Scientist: The target is a DUF4157 domain-containing protein, or possibly one domain of it, and the binder is a nanobody of 122 residues.

Target sequence: MKIVQNKLIPPKGFIAITLFGVVFARKELNETSKNHEAIHVKQGNEMLWVFFYLWYCIEWLIRLIQYRDKMLAYYNISFEREAYINQLDDEYLIKRKLFSWIKYL

Starting nanobody: QVQLVESGGGLVQPGGSLRLSCAASGFIYYILHMGWYRQAPGKQRELVARFIPGLGPDYADSVKGRFTISGDNAKNTVYLQMNSLKPEDTAVYYCNALAIPEDDPGRASHYWGQGTQVTVSS

Where do they meet?

Colleague: On a mostly helical surface of the target that includes L72, Y75, Y84 and I85. All three of the nanobody's binding loops, CDR1 to CDR3, take part. Numbering is sequential along each chain, with no antibody scheme. Every structure and effect on binding here is a computed estimate, not a measurement.

Scientist: The first candidate has R50→K and L98→D. Binder R50, in CDR2, rests against target I85, and L98, in CDR3, against target Y84. What is the net effect on binding?

Colleague: A large predicted loss, so the starting design remains the current lead. The candidate has no reliable placement on the target. Putting a charged aspartate against an aromatic ring is plausibly costly, though the lysine may contribute.

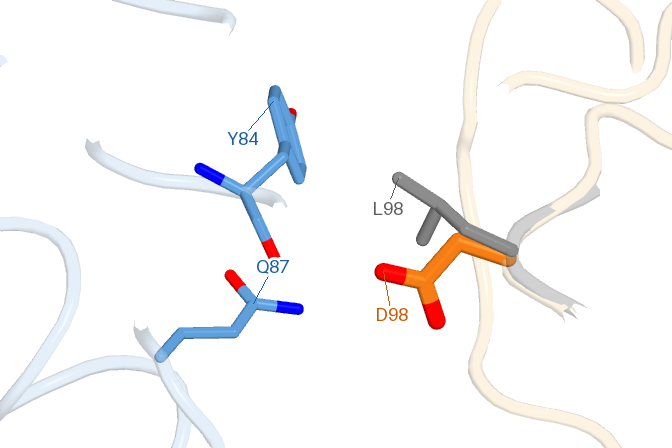
L98→D overlaid on the earlier pose near target Y84 and Q87, with the old side chain gray, the new one orange and target residues blue. Only one of the repeated predictions is pictured each time, with dashes for its possible hydrogen bonds; the text counts only contacts that most of the models share.

Scientist: In CDR1, Y29 and Y30 both touch target L72, and Y29 hydrogen-bonds to target D69. Do Y29→N and Y30→A favour or disfavour complex formation?

Colleague: They strongly disfavour it in the prediction, and no trustworthy pose emerges. Replacing both rings with small side chains probably leaves target L72 poorly covered.

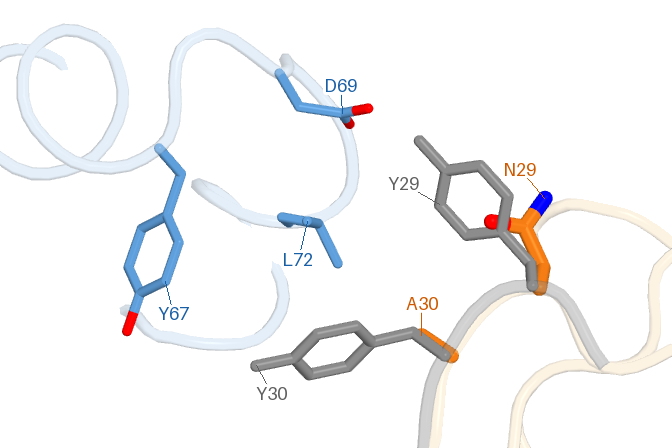
Y29→N and Y30→A overlaid on the earlier pose, with target Y67, D69 and L72.

Scientist: L32 in CDR1 lies against target Y75, while L55 in CDR2 only grazes target K103. What do L32→G and L55→M do to binding?

Colleague: They are expected to weaken it greatly, and the pose is uncertain. Glycine removes a nonpolar side chain and loosens the backbone, a plausible cause that cannot be separated from the methionine's effect.

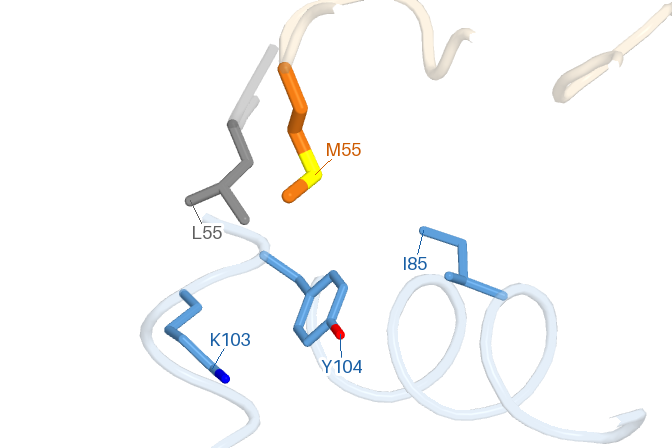
L55→M, with target I85, K103 and Y104.

Scientist: Take Y29→F with G106→S. Binder Y29 contacts target D69 and L72, and the backbone of G106, in CDR3, hydrogen-bonds to target Y75. Stronger binder, weaker binder or no change?

Colleague: A weaker binder, as modelled, without a dependable pose. Phenylalanine lacks the hydroxyl that could bond to target D69, and serine may restrict the loop. Either could account for it.

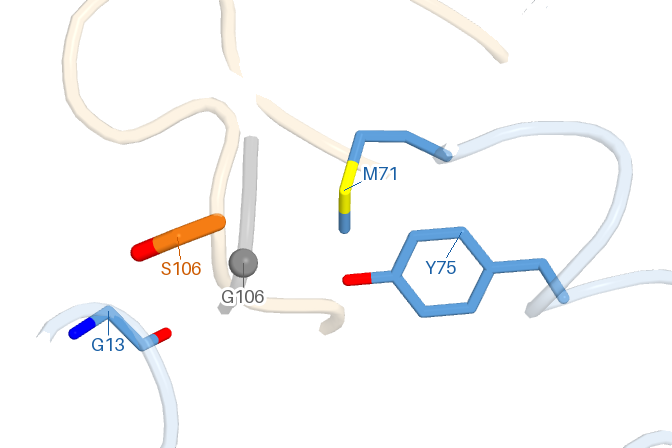
G106→S overlaid on the earlier pose, with target G13, M71 and Y75.

Scientist: Next are H33→Y and A108→P. H33 in CDR1 touches target I85. A108 in CDR3 touches target Y75 and bonds to it through the backbone. What is the net effect?

Colleague: A predicted gain in binding, and this becomes the current lead. Binder Y33 stays on target I85, while P108 gives up the backbone bond but touches both target Y75 and Y84. CDR1 gains contacts with target M71, N76 and Y84, although binder R107 and H110 each lose a hydrogen bond. Proline may stiffen CDR3 and tyrosine may cover the isoleucine better, but neither can be credited alone.

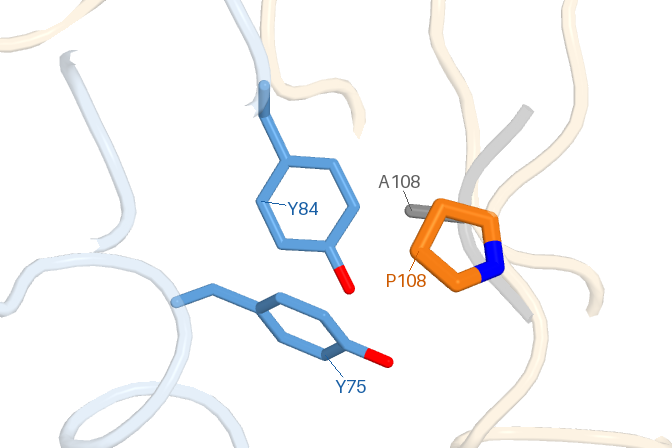
A108→P, with target Y75 and Y84.

Scientist: In that lead, binder L32 meets target Y75 and Y84, and L55 meets target Y104. Is complex formation favoured by L32→F and L55→I, or disfavoured?

Colleague: Neither, by the prediction, so the lead stays. Binder F32 keeps only target Y75, while I55 touches target K103 as well as Y104. Small gains and losses among these nonpolar side chains may cancel.

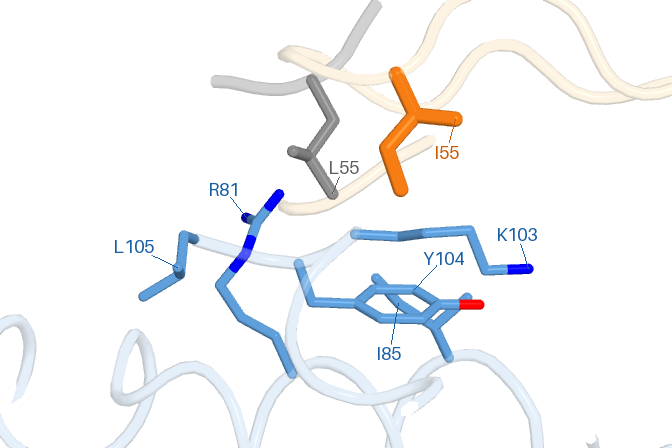
L55→I, with target R81, I85, K103, Y104 and L105.

Scientist: In CDR3, I100 rests on target Y75, and G106 now just brushes target G13, F14, M71 and Y75. What do I100→V and G106→T do?

Colleague: They strengthen predicted binding, and both are carried forward. Binder V100 still reaches target Y75. T106 hydrogen-bonds to the backbone of target G13 and nestles against target F14 and M71, and binder Y30 also gains target Y75. Threonine's hydroxyl and methyl seem to suit this mixed patch, though the smaller valine may help too.

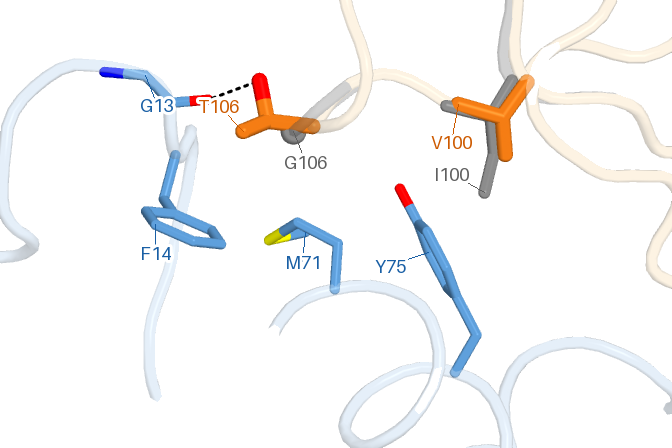
G106→T and I100→V, with target G13, F14, M71 and Y75.

Scientist: Now Y30→E and V100→I. Binder Y30 lies on target L72 and Y75 and bonds to target N76, and V100 touches target Y75. Would you sort this as stronger, weaker or unchanged?

Colleague: Much weaker in the prediction, with no convincing placement. Isoleucine was present in earlier leads, so I suspect the glutamate's charge beside nonpolar side chains, without ruling out a cost from the reversal.

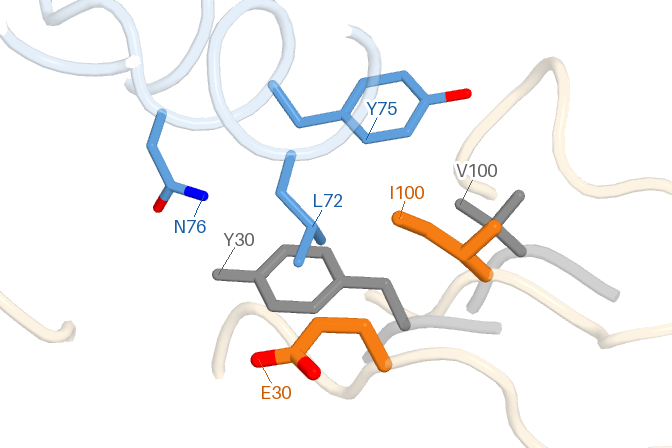
Y30→E and V100→I, with target L72, Y75 and N76.

Scientist: In CDR3, the backbone of P105 bonds to target Y75, while H110 bonds to target Q87 and touches target L88. What is the net effect of P105→R and H110→Q?

Colleague: A gain in computed binding, making this the current lead. Binder R105 keeps the backbone bond, and Q110 keeps target L88 but loses the bond to Q87. These contacts do not explain the improvement.

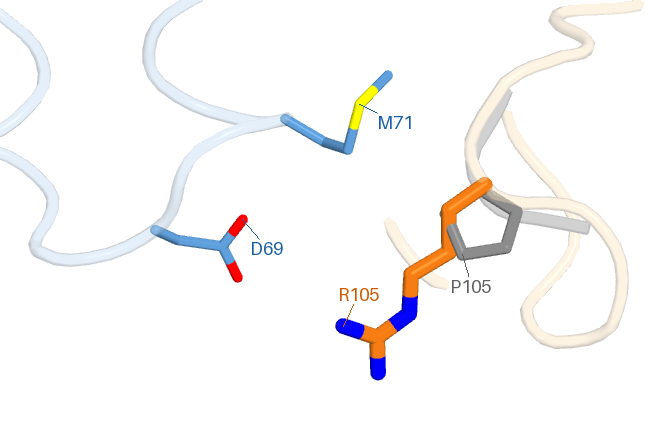
P105→R, with target D69 and M71.

Scientist: Binder R50 now bonds to the backbone of target I85, and R105 has its backbone bond to target Y75. Do R50→E and R105→D favour or disfavour the complex?

Colleague: It is predicted to be heavily disfavoured. Neither acidic residue holds a stable contact with the target. Glutamate cannot donate a hydrogen bond as arginine does, which may matter at position 50, but two charges are reversed together.

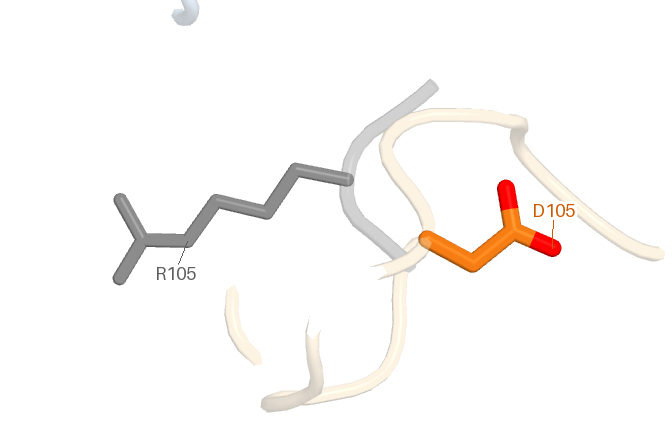
R105→D, with the old binder overlaid on the new pose and no target residue near enough to draw.

Scientist: Binder Y29 contacts target D69, M71 and L72, bonding to D69 and the L72 backbone. Binder Y30 still meets target L72, Y75 and N76. What do Y29→N and Y30→E do?

Colleague: They sharply weaken modelled binding. N29 keeps only a touch on target L72, E30 loses target Y75, and binder L32 comes away from target Y75 and Y84. The two rings may help seat the whole of CDR1.

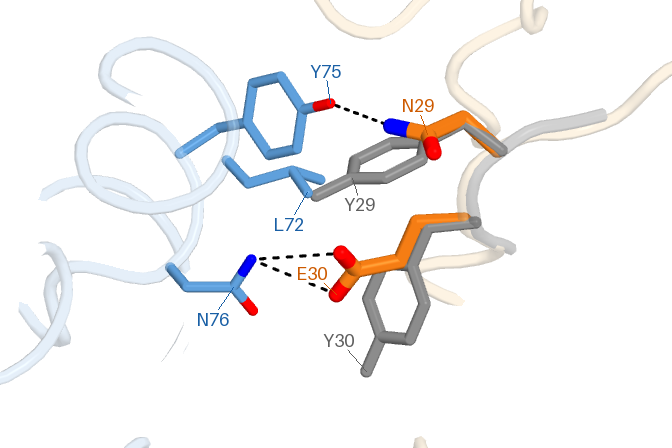
Y29→N and Y30→E near target L72, Y75 and N76, with the old binder overlaid on the new pose.

Scientist: Consider L98→W and T106→L. Binder L98 sits against target Y84, and T106 bonds to target G13 and touches F14. Stronger, weaker or no change?

Colleague: A far weaker binder is predicted. W98 meets target Q87 and L88 instead of Y84, and binder Q110 loses target L88. L106 touches target G13, F14 and M71 without the hydrogen bond. Tryptophan may be too bulky here, and the missing hydroxyl may add to the cost.

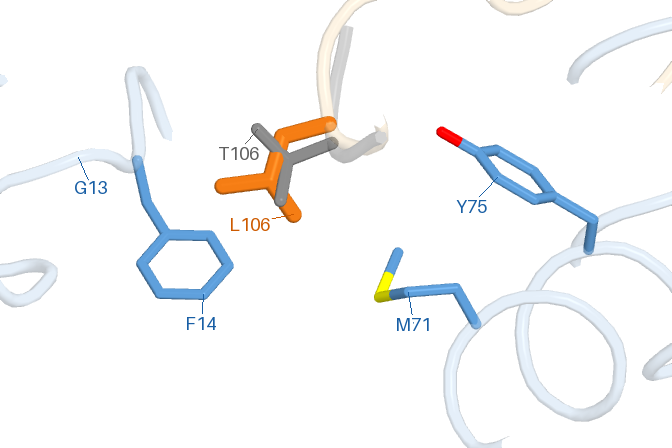
T106→L, with target G13, F14, M71 and Y75.

Scientist: What is the net effect of Y30→M and L98→F, replacing the tyrosine on target L72, Y75 and N76 and the leucine on target Y84?

Colleague: Essentially none on predicted binding, so the lead is unchanged. Binder M30 loses the bond to target N76 but retains L72 and Y75, and F98 retains target Y84. That suggests nonpolar packing is the main requirement at both positions.

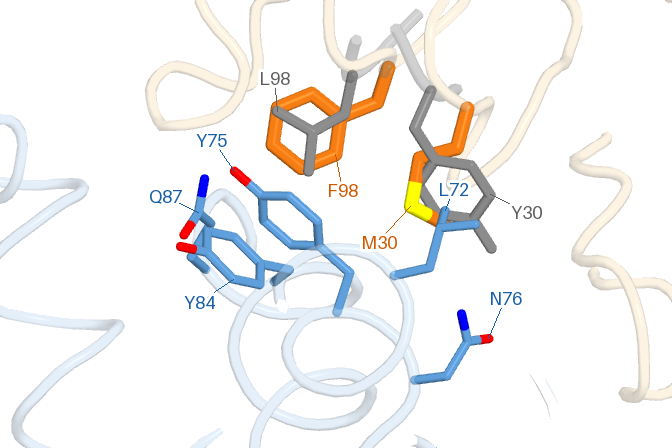
Y30→M and L98→F, with target L72, Y75, N76, Y84 and Q87.

Scientist: Binder Y29 spans target D69, M71 and L72, while G54 in CDR2 scarcely reaches target R81. Is the complex favoured or disfavoured by Y29→W and G54→K?

Colleague: Its formation is computed to be about the same, and neither is kept. W29 loses the tyrosine's hydrogen bonds but keeps its packing and adds target Y75. K54 touches target R81 and bonds to target Y67, but approaches the like charge of target R63. Each may be an even trade.

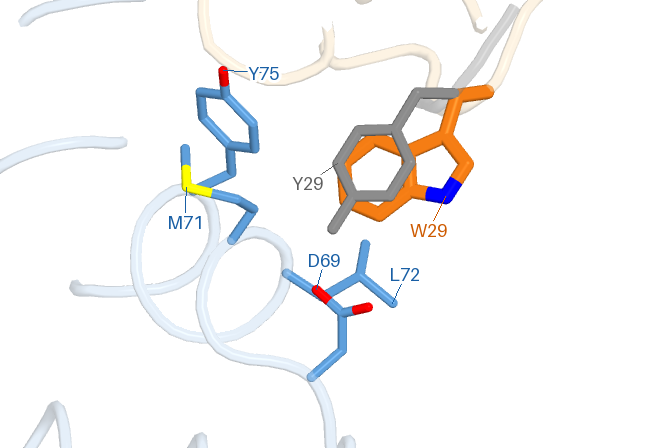
Y29→W, with target D69, M71, L72 and Y75.

Scientist: What do Y29→L and Y30→Q do, replacing the pair that covers target D69, M71, L72, Y75 and N76?

Colleague: They weaken predicted binding. Binder L29 touches target L72 and Y75 but loses D69 and M71. Binder Q30 keeps target L72 and the N76 bond, yet both it and binder L32 lose target Y75. That bond apparently cannot make up for the reduced coverage.

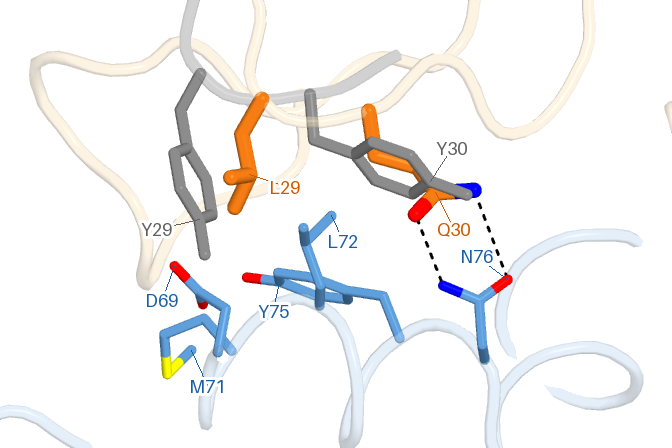
Y29→L and Y30→Q, with target D69, M71, L72, Y75 and N76.

Scientist: Binder Y33 leans on target I85, and R107 in CDR3 touches target I15, close to the positive target K27. Is a candidate with Y33→N and R107→F stronger, weaker or unchanged?

Colleague: Weaker, as predicted. F107 keeps target I15 and removes the like-charge pairing, but N33 hardly reaches target Y84 and I85. The lost packing at position 33 probably outweighs any electrostatic relief.

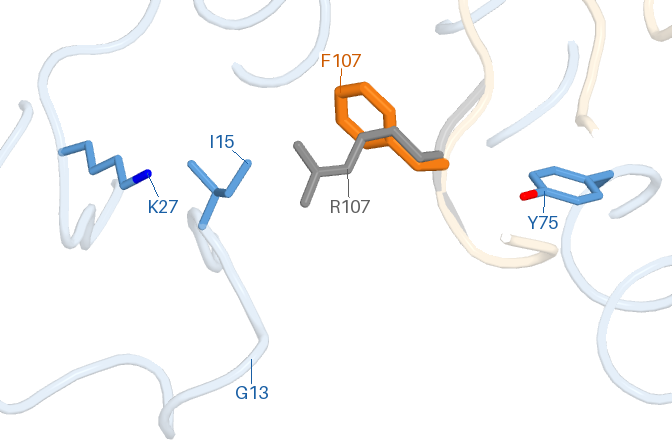
R107→F, with target G13, I15, K27 and Y75.

Scientist: Binder R50 bonds to the backbone of target I85, and P108 lies against target Y75 and Y84. What is the net effect of R50→K and P108→L?

Colleague: A loss in expected binding. Both new residues keep those contacts, though binder R107 loses target I15, so the contacts explain little. Proline's rigidity or arginine's bonding geometry may matter.

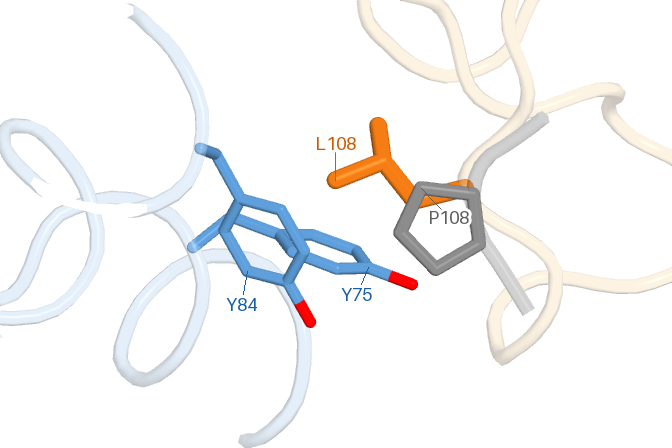
P108→L, with target Y75 and Y84.

Scientist: Which design comes out best overall?

Colleague: The one carrying H33→Y, I100→V, P105→R, G106→T, A108→P and H110→Q. It is predicted to bind far better than the start, with a confidently modelled interface.

Final nanobody: QVQLVESGGGLVQPGGSLRLSCAASGFIYYILYMGWYRQAPGKQRELVARFIPGLGPDYADSVKGRFTISGDNAKNTVYLQMNSLKPEDTAVYYCNALAVPEDDRTRPSQYWGQGTQVTVSS

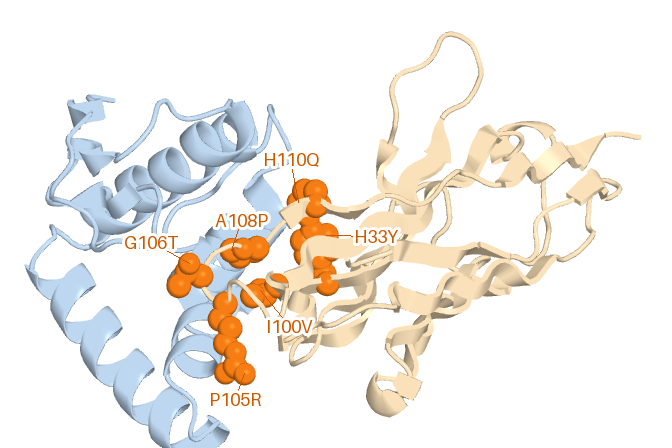
The final complex, with the target pale blue, the binder pale orange and side chains that differ from the start as orange spheres.

Scientist: What does this target want from a binder?

Colleague: The predictions favour broad nonpolar coverage of target L72, Y75, Y84 and I85, with hydrogen bonds around it. Because the substitutions come in pairs, each position's preference is an inference.

In CDR1, they favour tyrosines at 29, 30 and 33 and a hydrophobic residue at 32, with tryptophan at 29 or methionine at 30 apparently tolerated. In CDR2, they favour arginine at 50, reaching the backbone of target I85. In CDR3, they favour leucine or phenylalanine at 98, compact V100 and P108 against target Y75, and T106 joining target G13 and F14. Binder R105 and Q110 are favoured together, for unclear reasons.

They argue against shrinking the CDR1 side chains to small or polar ones, placing acidic residues at 30, 50, 98 or 105, and combining tryptophan at 98 with leucine at 106.